# Shaping an antibody interface on archaeal ribosomal protein eL30

## The target and its site

The target was eL30, a protein of the large ribosomal subunit, here from Euryarchaeota; the sequence studied may be one domain of it. The binder was an antibody Fv made of a heavy-chain variable domain (VH) and a light-chain variable domain (VL). All structures and binding outcomes below were computed, not measured, and any of them could be wrong.

Target eL30: MMDIGKSLRTAVKTGKVQFGSRQTLKSLKEREAELIILARNCPYNYRKEIEEKSEDVLIYPFDGSGKDLGILCGKPFIISSLSIADEGESDIIDLLSNSKR

Starting binder: VH: EVQLQESGPSLVKPSQTLSLTCSVTGDSVTNNFWSWIRKFPGNKLEYMGYILLSGDTYYHPSLKSRISITRDTSKNQYYLQLNSVTTEDTATYYCASNQGIVWGAGTTVTVSS VL: DIVLTQSPATLSVTPGDSVSLSCRASQSISRDLHWYQQKSHESPRLLIKYANKLESGIPSRFSGSGSGTDFTLSINSVETEDFGMYFCQQSDYKPRTFGGGTKLEIK

Modelled complex:
């Protein structure tokens, strides 16, 4: 897990990433999302709705708060969830798809 | 490829508990949300409920007092339990993946004395 | 609960005809409407998700359209394997609900 932060920041810089639960749900409804990351303290109603709409999109449960996820992404705001439509130059989708949980 | 197979009794007496098993192959039972759907005589379909990736459940309000959906990660199965059945619970029961991308073959359950 | 009204109840056609099946919701369900096919002695099969997204492996003669309350499943040039039941299902509101179905049968 040491390189999830570097890979995630690369995806943020070079890919197509949406922050926040409303944007995550929109990305799922439009079937653009390839990967979802959920903070441990993502509000229950948002988490439940995201899981209900995920279909075959991988959901990675991040073992940290939305504050921690914001810091990991290099953002000054809390990120309760995010979606990745394009990993850009990162290996984040492959990295998290091979993770066993 | 993901495959789903229902198993359980074909005949249940009124007031008993209906218990069905869905065996999942080709995916982990924790990697998806899994549903139970039933089809009554006369082609009426009812979305009974589901279990999410997190293990949280949702149940149709009309069934909430007597339905339970659970899973067993070691057996890669999930289950339907429906208590206090009546003849009105006679139906074909399906397990299905999220949005019905994959369905089981279905199992017909008759509730009769 | 959201009521989905499918019409017609039965549609009799000759192979090669093009047809449209209607699903009307009792209130707006955005685009959260999915179409299933069920042939005799088979499990349902997902055809269209989110009103107009064709599921992988489904022939391109199937298409969907609509949003809000009015939705349509279209089949261009019906083939003999297309006969059976068609159901719409909404996922915007809980409980998730199905329409009553349309039977597509040979004339």
């Amino acid at each position: 897990m040491m390189d999830i932060g570097k890979s995630l920041r690369t995806a943020v810089k070079t890919g197509k990433v949406q922050f926040g639960s409303r944007q995550t749900l929109k990305s799922l409804k439009e079937r653009e999302a390839e990967l979802i990351i959920l903070a441990r303290n993502c509000p229950y109603n948002y988490r439940k709705e995201i899981e209900e709409k995920s279909e075959d999109v991988l959901i990675y449960p991040f073992d940290g708060s939305g504050k921690d996820l914001g810091i990991l992404c290099g953002k000054p705001f809390i990120i309760s969830s995010l979606s990745i439509a394009d990993e850009g130059e990162s290996d984040i989708i492959d990295l998290l798809s091979n993770s066993k949980r | 490829e993901v495959q789903l197979q229902e198993s359980g009794p074909s005949l249940v007496k009124p007031s008993q508990t209906l218990s069905l098993t869905c065996s999942v192959t080709g995916d982990s039972v924790t990697n998806n949300f899994w549903s139970w759907i039933r089809k009554f005589p006369g082609n009426k379909l009812e979305y009974m409920g589901y279990i999410l990736l997190s293990g949280d459940t949702y149940y149709h309000p009309s069934l909430k007092s007597r339905i339970s959906i659970t899973r067993d990660t070691s057996k890669n199965q999930y289950y339907l339990q429906l208590n206090s059945v009546t003849t009105e619970d006679t139906a074909t029961y399906y397990c299905a993946s999220n949005q019905g991308i994959v369905w089981g073959a279905g199992t017909t359950v008759t509730v009769s004395s | 609960d959201i009521v989905l009204t499918q019409s017609p109840a039965t549609l009799s056609v000759t192979p090669g005809d093009s047809v449209s099946l209607s699903c009307r919701a009792s209130q707006s369900i955005s685009r959260d409407l999915h179409w299933y096919q069920q042939k005799s002695h088979e499990s349902p099969r997902l055809l269209i998700k989110y009103a107009n997204k064709l599921e992988s492996g489904i022939p391109s003669r199937f298409s969907g359209s609509g949003s809000g309350t009015d939705f349509t499943l279209s089949i261009n040039s019906v083939e003999t394997e297309d006969f059976g039941m068609y159901f719409c299902q909404q996922s915007d509101y809980k409980p998730r609900t199905f329409g009553g179905g349309t039977k597509l049968e040979i004339k």

Residues were numbered sequentially along each chain, not by an antibody scheme.

The site was rich in charge. Acidic Glu51, Glu52, Glu55 and Asp56 lay among basic Lys29, Arg31, Arg47, Lys48, Lys53 and Lys100, with Tyr44 and Ile59 offering less charged surface. In the starting model, VH covered much of the acidic stretch, while VL placed acids near Lys29 and bases near Glu52 and Glu55. Each variant below was compared with the baseline, meaning the best design so far.

## The heavy-chain loops and the Glu51–Glu52 patch

The first variant combined VH Leu53 to His, in CDR-H2, with VL Asp92 to Glu, in CDR-L3. Leu53 had packed against target Ile59, and Asp92 had formed a salt bridge with target Lys29. For this variant, we would expect binding to be stronger than the starting design's, and it became the new baseline. His53 kept the contact with Ile59 and added one with Glu51, while Glu92 preserved the salt bridge. VH Asn31 also gained a hydrogen bond to Lys100. Histidine, both polar and aromatic, plausibly suited a spot between an acid and a hydrophobic residue, but the two changes were not separated.

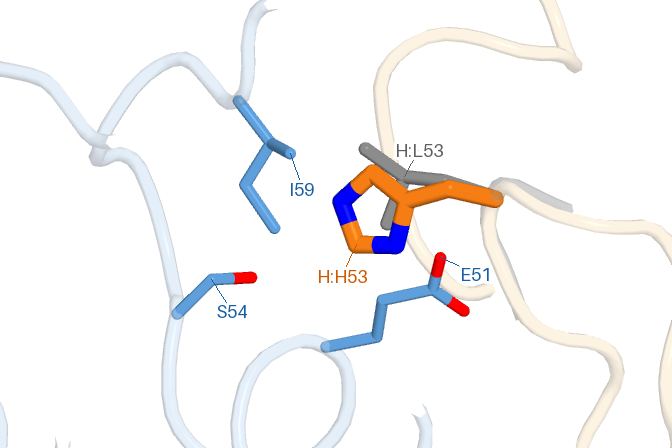
The VH Leu53 to His change, with the old side chain in gray, the new one in orange and target residues Glu51, Ser54 and Ile59 in blue. Throughout, dashed lines are the polar contacts of just the one model drawn; the text goes by what most predictions agree on, which may be fewer bonds.

The next variant carried VH Phe33 to Asn, in CDR-H1, and VH Asn98 to Arg, in CDR-H3. Phe33 had packed on target Glu52; Asn98 had packed on Glu55 and hydrogen-bonded to its backbone. On this prediction, the pair would make binding weaker, and the baseline stayed as it was. Arg98 formed salt bridges with Glu52 and Glu55 and hydrogen bonds to the backbones of Glu51 and Glu52. Asn33, however, made only marginal contact with Glu55, VH Leu52 and His53 lost packing on the glutamates, and the Asn31 bond to Lys100 disappeared. The new charge pairs probably did not repay that lost packing.

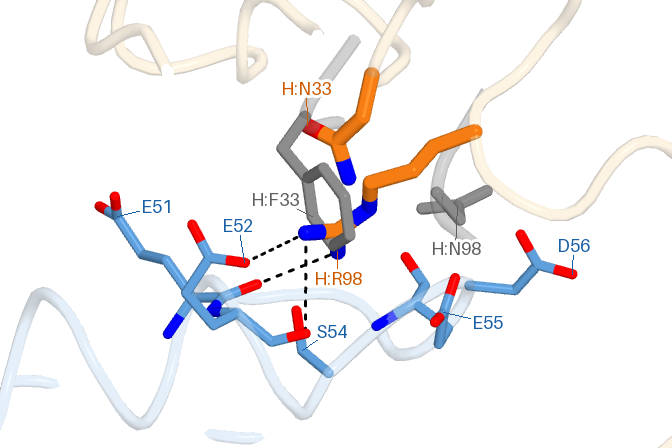
The VH Phe33 to Asn and Asn98 to Arg changes, shown with target residues Glu51, Glu52, Ser54, Glu55 and Asp56.

Two neighbouring CDR-H2 positions were then changed together: VH Tyr50 to Arg and VH Leu52 to Arg. Tyr50 had both packed on and hydrogen-bonded to target Glu52, and Leu52 had lain against Lys48, Glu51 and Glu52. The double change seems, in the model, to hurt binding badly, and it was not carried forward. The predicted complex was too uncertain for its new contacts to be read. One possible reason is that two added positive charges sat poorly near basic Lys48 and Arg47, despite the acids close by.

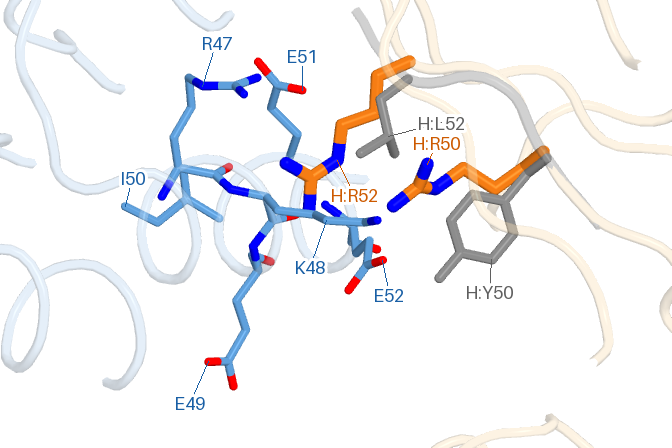
The VH Tyr50 to Arg and Leu52 to Arg changes, laid onto the baseline's pose near target residues Arg47, Lys48, Glu51 and Glu52.

The following variant paired VH Leu52 to Tyr with VL Ser30 to Phe, in CDR-L1. Leu52 had packed on target Lys48, Glu51 and Glu52, whereas Ser30 had only brushed Lys29. The predicted effect on binding was unfavourable, so the baseline was retained. Tyr52 kept all three packing contacts and added a hydrogen bond to Glu52, but Phe30 found no lasting partner. VH Ser54 lost its hydrogen bonds to Glu51, and VH Asn98 switched its bonding from the backbone of Glu55 to those of Glu51 and Glu52. The larger Tyr52 may have disturbed its surroundings, though Phe30 could equally have contributed.

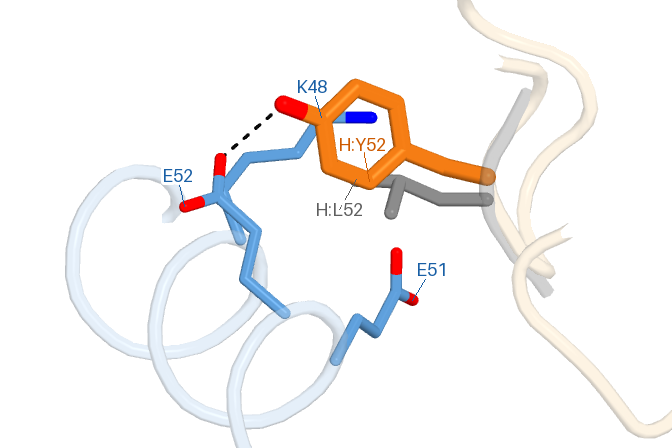
The VH Leu52 to Tyr change beside target residues Lys48, Glu51 and Glu52.

## The light-chain edge near Lys29

VL Ser30 was next changed on its own, to Glu. The serine had made only slight contact with target Lys29. Under the Ser30 to Glu variant, interaction with the target was predicted to be disfavoured, and the change was dropped. Glu30 did form a salt bridge with Lys29, so the contacts alone do not explain the result. Lys29 already had an acidic partner in VL Glu92, which may have left little for another to add.

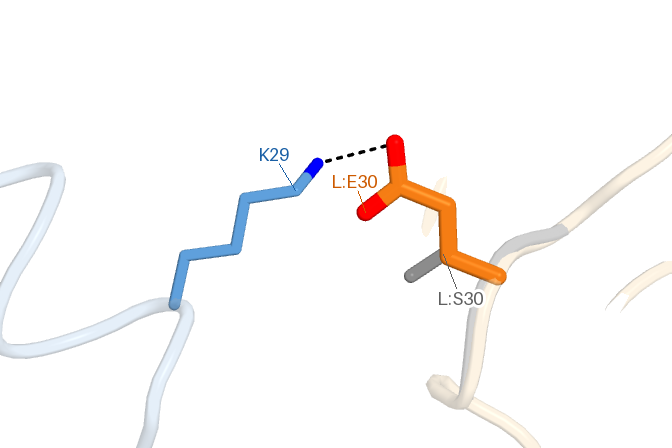
The VL Ser30 to Glu change near target residue Lys29, with the old binder laid onto the new pose.

Beside it in CDR-L1, VL Ile29 was changed to Val. Ile29 had no steady contact with the target. For this variant, we would expect binding to be on par with the baseline's, and the baseline was left unchanged. Val29 also made no steady contact, although VH Gln99 gained packing on Glu55. A swap between two similar hydrophobic side chains away from the target would plausibly matter little.

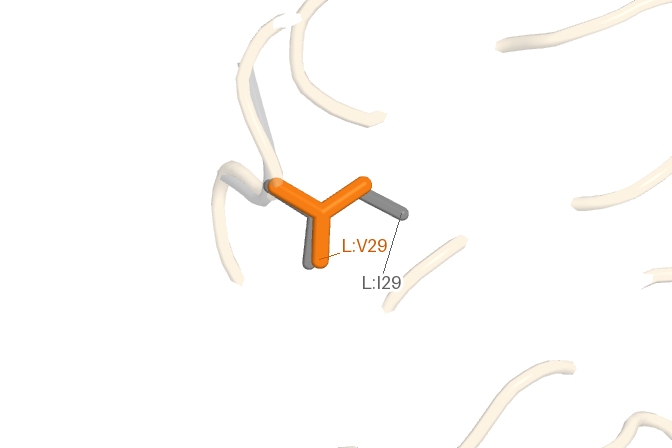
The VL Ile29 to Val change, with the old binder laid onto the new pose and no target residue close enough to be drawn.

Another variant joined VL Ser30 to Gly with VL Arg96 to Tyr, in CDR-L3. Ser30 had grazed target Lys29, and the Arg96 side chain had hydrogen-bonded to the backbone of Glu52. On this prediction, the pair would make binding no different, and the baseline stood. Gly30 made no steady contact and Tyr96 touched Glu52 only lightly. The lost hydrogen bond was apparently not decisive here, unless the two changes offset each other.

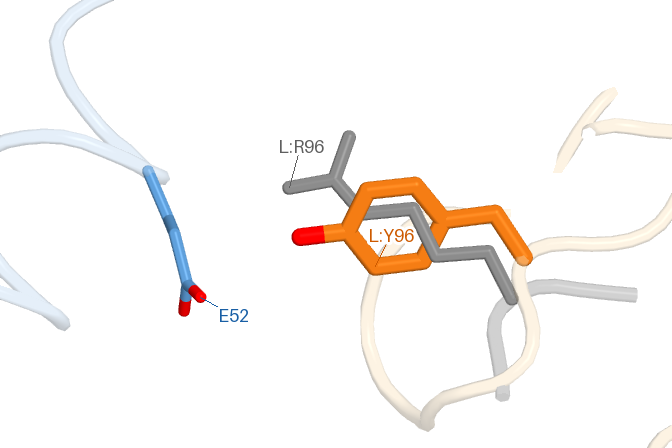
The VL Arg96 to Tyr change beside target residue Glu52.

## CDR-H1 and CDR-H3 around Glu52 and Glu55

Attention returned to VH with Phe33 to Leu, in CDR-H1, and Gln99 to Phe, in CDR-H3. Phe33 had packed on target Glu52, and Gln99 had hydrogen-bonded to Glu55. The paired change seems, on this prediction, to help binding, and it became the new baseline. Leu33 still packed on Glu52, while Phe99 exchanged the hydrogen bond for packing on Glu55. VH Asn98 now bonded to the backbone of Glu52 instead of Glu55, and VL Lys49 began packing on Glu55. More hydrophobic contact in CDR-H3 may have helped, but the benefit could not be assigned to either change.

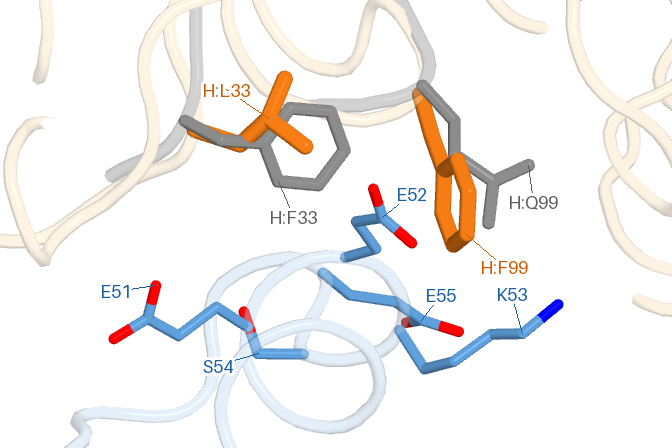
The VH Phe33 to Leu and Gln99 to Phe changes around target residues Glu51, Glu52, Lys53, Ser54 and Glu55.

CDR-H3 was then altered at two places, VH Phe99 to Pro and VH Ile101 to Thr. Phe99 had packed on target Glu55, and Ile101 on Glu55 and Asp56. The predicted effect on binding was null, and the baseline was kept. Pro99 packed on both acids, while Thr101 held no steady contact. VL Tyr50 gained packing and a hydrogen bond at Glu55, but VH Asn98 lost its bond to the Glu52 backbone and VL Lys49 its packing on Glu55. These gains and losses may simply have balanced.

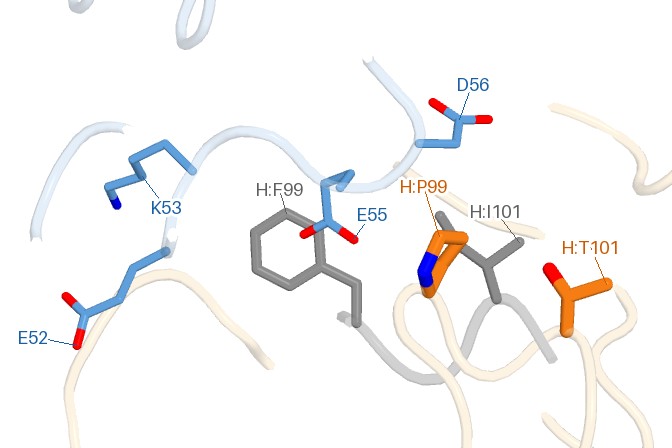
The VH Phe99 to Pro and Ile101 to Thr changes near target residues Glu52, Lys53, Glu55 and Asp56.

## CDR-H2 and the residues around it

The next variant changed a tyrosine in each chain: VH Tyr50 to Met, in CDR-H2, and VL Tyr50 to Trp, in CDR-L2. VH Tyr50 had packed on and hydrogen-bonded to target Glu52; VL Tyr50 had lightly touched Lys53 and Glu55. Under this variant, interaction with the target was predicted to be disfavoured, and the baseline remained. VL Trp50 packed on Arg31 and Glu55 and hydrogen-bonded to Glu55, yet VH Met50 scarcely reached Glu52. Methionine lacks tyrosine's hydroxyl, so the lost polar contact may have outweighed the light-chain gains.

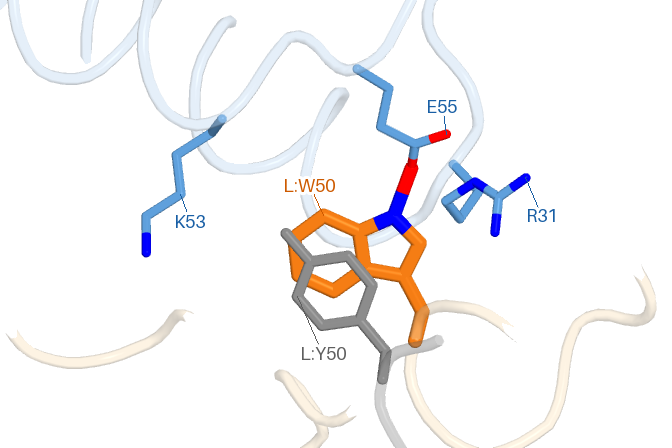
The VL Tyr50 to Trp change among target residues Arg31, Lys53 and Glu55.

VH Tyr50 was changed again, this time to Val, together with VH His53 to Asn. Tyr50 had made its usual two contacts with target Glu52, while His53 had packed on Glu51 and Ile59 and hydrogen-bonded to Ser54. For this variant, we would expect binding to be much weaker than the baseline's, and neither change was kept. No reliable arrangement emerged from which to read new contacts. Valine is smaller than tyrosine and cannot hydrogen-bond through its side chain, which offers a likely but partial reason.

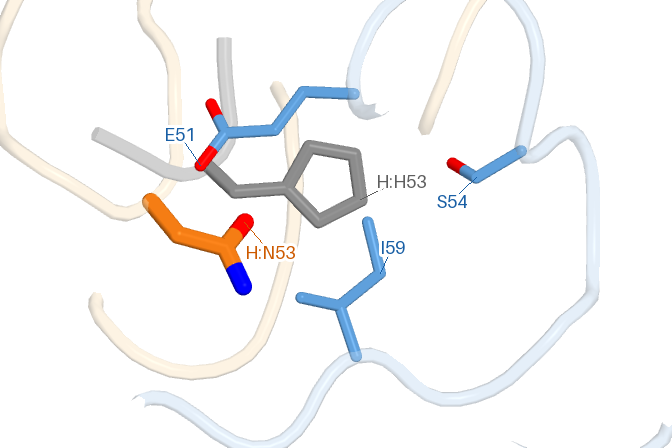
The VH His53 to Asn change beside target residues Glu51, Ser54 and Ile59.

VH Thr30 to Tyr, in CDR-H1, was then combined with VH Leu52 to Trp, in CDR-H2. Thr30 had no steady target contact, whereas Leu52 packed on target Lys48, Glu51 and Glu52. On this prediction, the pair would make binding far weaker, and the baseline was unchanged. Again the modelled complex was too uncertain to interpret contact by contact. Both new side chains were much larger, so crowding is a reasonable suspicion, but the two effects were not isolated.

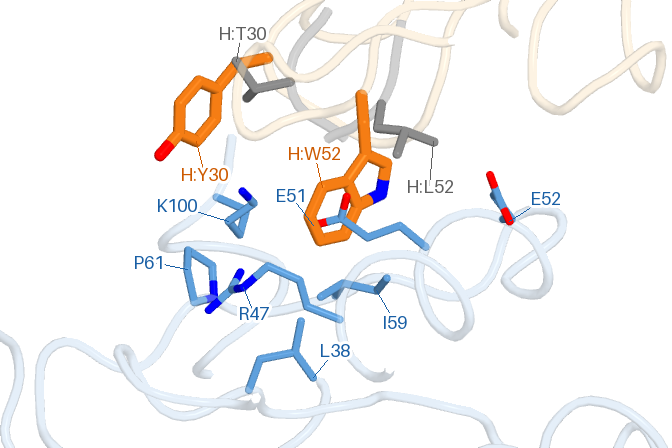
The VH Thr30 to Tyr and Leu52 to Trp changes, laid onto the baseline's pose near target residues Glu51, Glu52, Ile59 and Lys100.

## CDR-H3 and CDR-H1 at the Glu52–Asp56 stretch

A single change followed in CDR-H3, VH Asn98 to Gly. Asn98 had packed on target Glu55 and hydrogen-bonded to the backbone of Glu52. The change seems, by prediction, to help binding, and it became the new baseline. Gly98 itself barely met Glu55. Nearby, however, VL Lys49 formed a salt bridge with Asp56, and VL Tyr50 hydrogen-bonded to Arg31. Removing a side chain may have given these neighbours room to settle. Because nothing else was altered, the predicted gain belonged to this change.

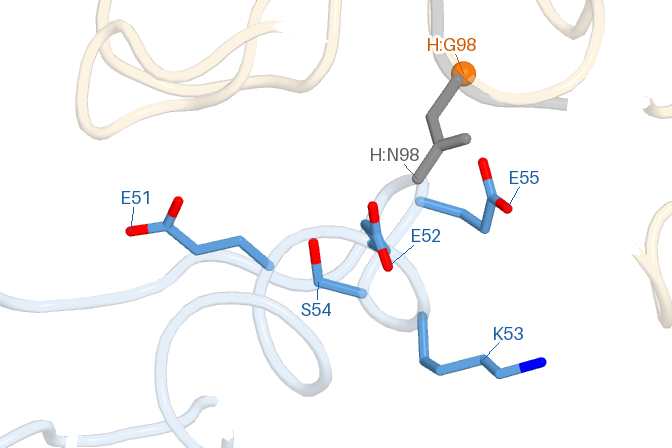
The VH Asn98 to Gly change beside target residues Glu51, Glu52, Lys53, Ser54 and Glu55.

CDR-H1 then received VH Asp27 to Trp and VH Asn32 to Lys. Asp27 had no steady target contact, and Asn32 only skimmed target Glu55. The predicted effect on binding was unfavourable, and the baseline was retained. Trp27 packed on Leu58 and Ser97, and Lys32 hydrogen-bonded to the backbone of Asp56. The whole pose shifted, however, costing VH Tyr50 both its contacts with Glu52 and VH Ile101 its packing on Glu55. New contacts at the edge probably did not compensate for those losses.

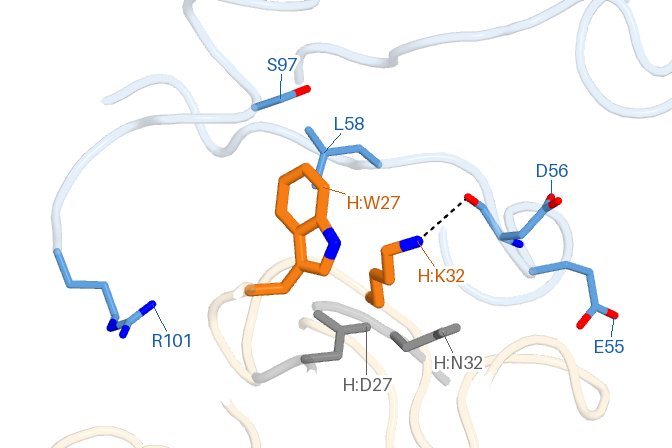
The VH Asp27 to Trp and Asn32 to Lys changes near target residues Glu55, Asp56, Leu58 and Ser97.

A further variant combined VH Leu33 to Gln with VH Tyr50 to His. Leu33 had packed on target Glu52, and Tyr50 had packed on and hydrogen-bonded to the same residue. Under this variant, interaction with the target was predicted to be disfavoured, and the baseline was not replaced. Gln33 hydrogen-bonded to the backbone of Glu52, His50 kept a hydrogen bond to Glu52, and VH Asn31 bonded to the backbone of Lys100. What disappeared was the packing of both side chains on Glu52, a plausible reason for the decline.

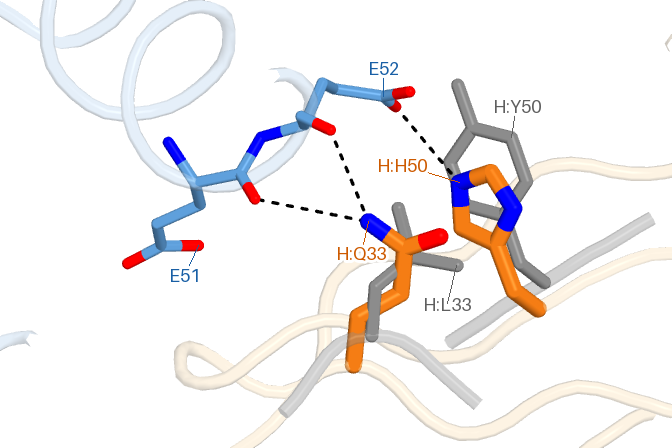
The VH Leu33 to Gln and Tyr50 to His changes beside target residues Glu51 and Glu52.

## The final interface

The best design overall was therefore the one reached with VH Asn98 to Gly. It also carried VH Phe33 to Leu, Leu53 to His and Gln99 to Phe, and VL Asp92 to Glu. Its binding was predicted to be far stronger than the starting design's, and its modelled interface was confident.

Final binder: VH: EVQLQESGPSLVKPSQTLSLTCSVTGDSVTNNLWSWIRKFPGNKLEYMGYILHSGDTYYHPSLKSRISITRDTSKNQYYLQLNSVTTEDTATYYCASGFGIVWGAGTTVTVSS VL: DIVLTQSPATLSVTPGDSVSLSCRASQSISRDLHWYQQKSHESPRLLIKYANKLESGIPSRFSGSGSGTDFTLSINSVETEDFGMYFCQQSEYKPRTFGGGTKLEIK

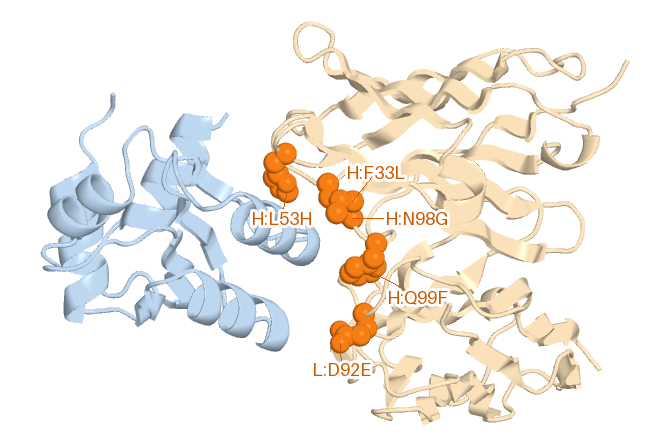
The whole final complex, with the target in pale blue, the binder in pale orange and the side chains that differ from the start as orange spheres.

## What this target wants from a binder

The predictions favoured a compact VH centre over Glu51 and Glu52. VH Tyr50, which both packs and hydrogen-bonds, was the safest choice: Arg, Met, Val and His all accompanied weaker predicted binding, though always alongside another change. Leu52 likewise outlasted Arg, Tyr and Trp, with the same caveat. At position 33, hydrophobic Leu appeared in a favourable pair, and polar Asn and Gln in unfavourable ones. His53 looked suitable between Glu51 and Ile59.

In CDR-H3, glycine at position 98 had the clearest support, since it was tested alone. Phe99 arrived in a favourable pair, but its joint replacement with Ile101 made no predicted difference, so neither residue appeared strictly required.

On VL, an acid at position 92 suited Lys29, while a further acid at position 30 was predicted to be harmful. Position 29 tolerated a similar hydrophobic residue, and Arg96 may be replaceable. Lys49 and Lys94 faced acids in the final model, a sensible charge match, although neither was varied.

Overall, the predictions favoured keeping the packing on Glu52 and matching charges at the rim. They advised against trading that packing for isolated polar contacts, adding bulk at VH position 52, or judging a change by its new salt bridge alone.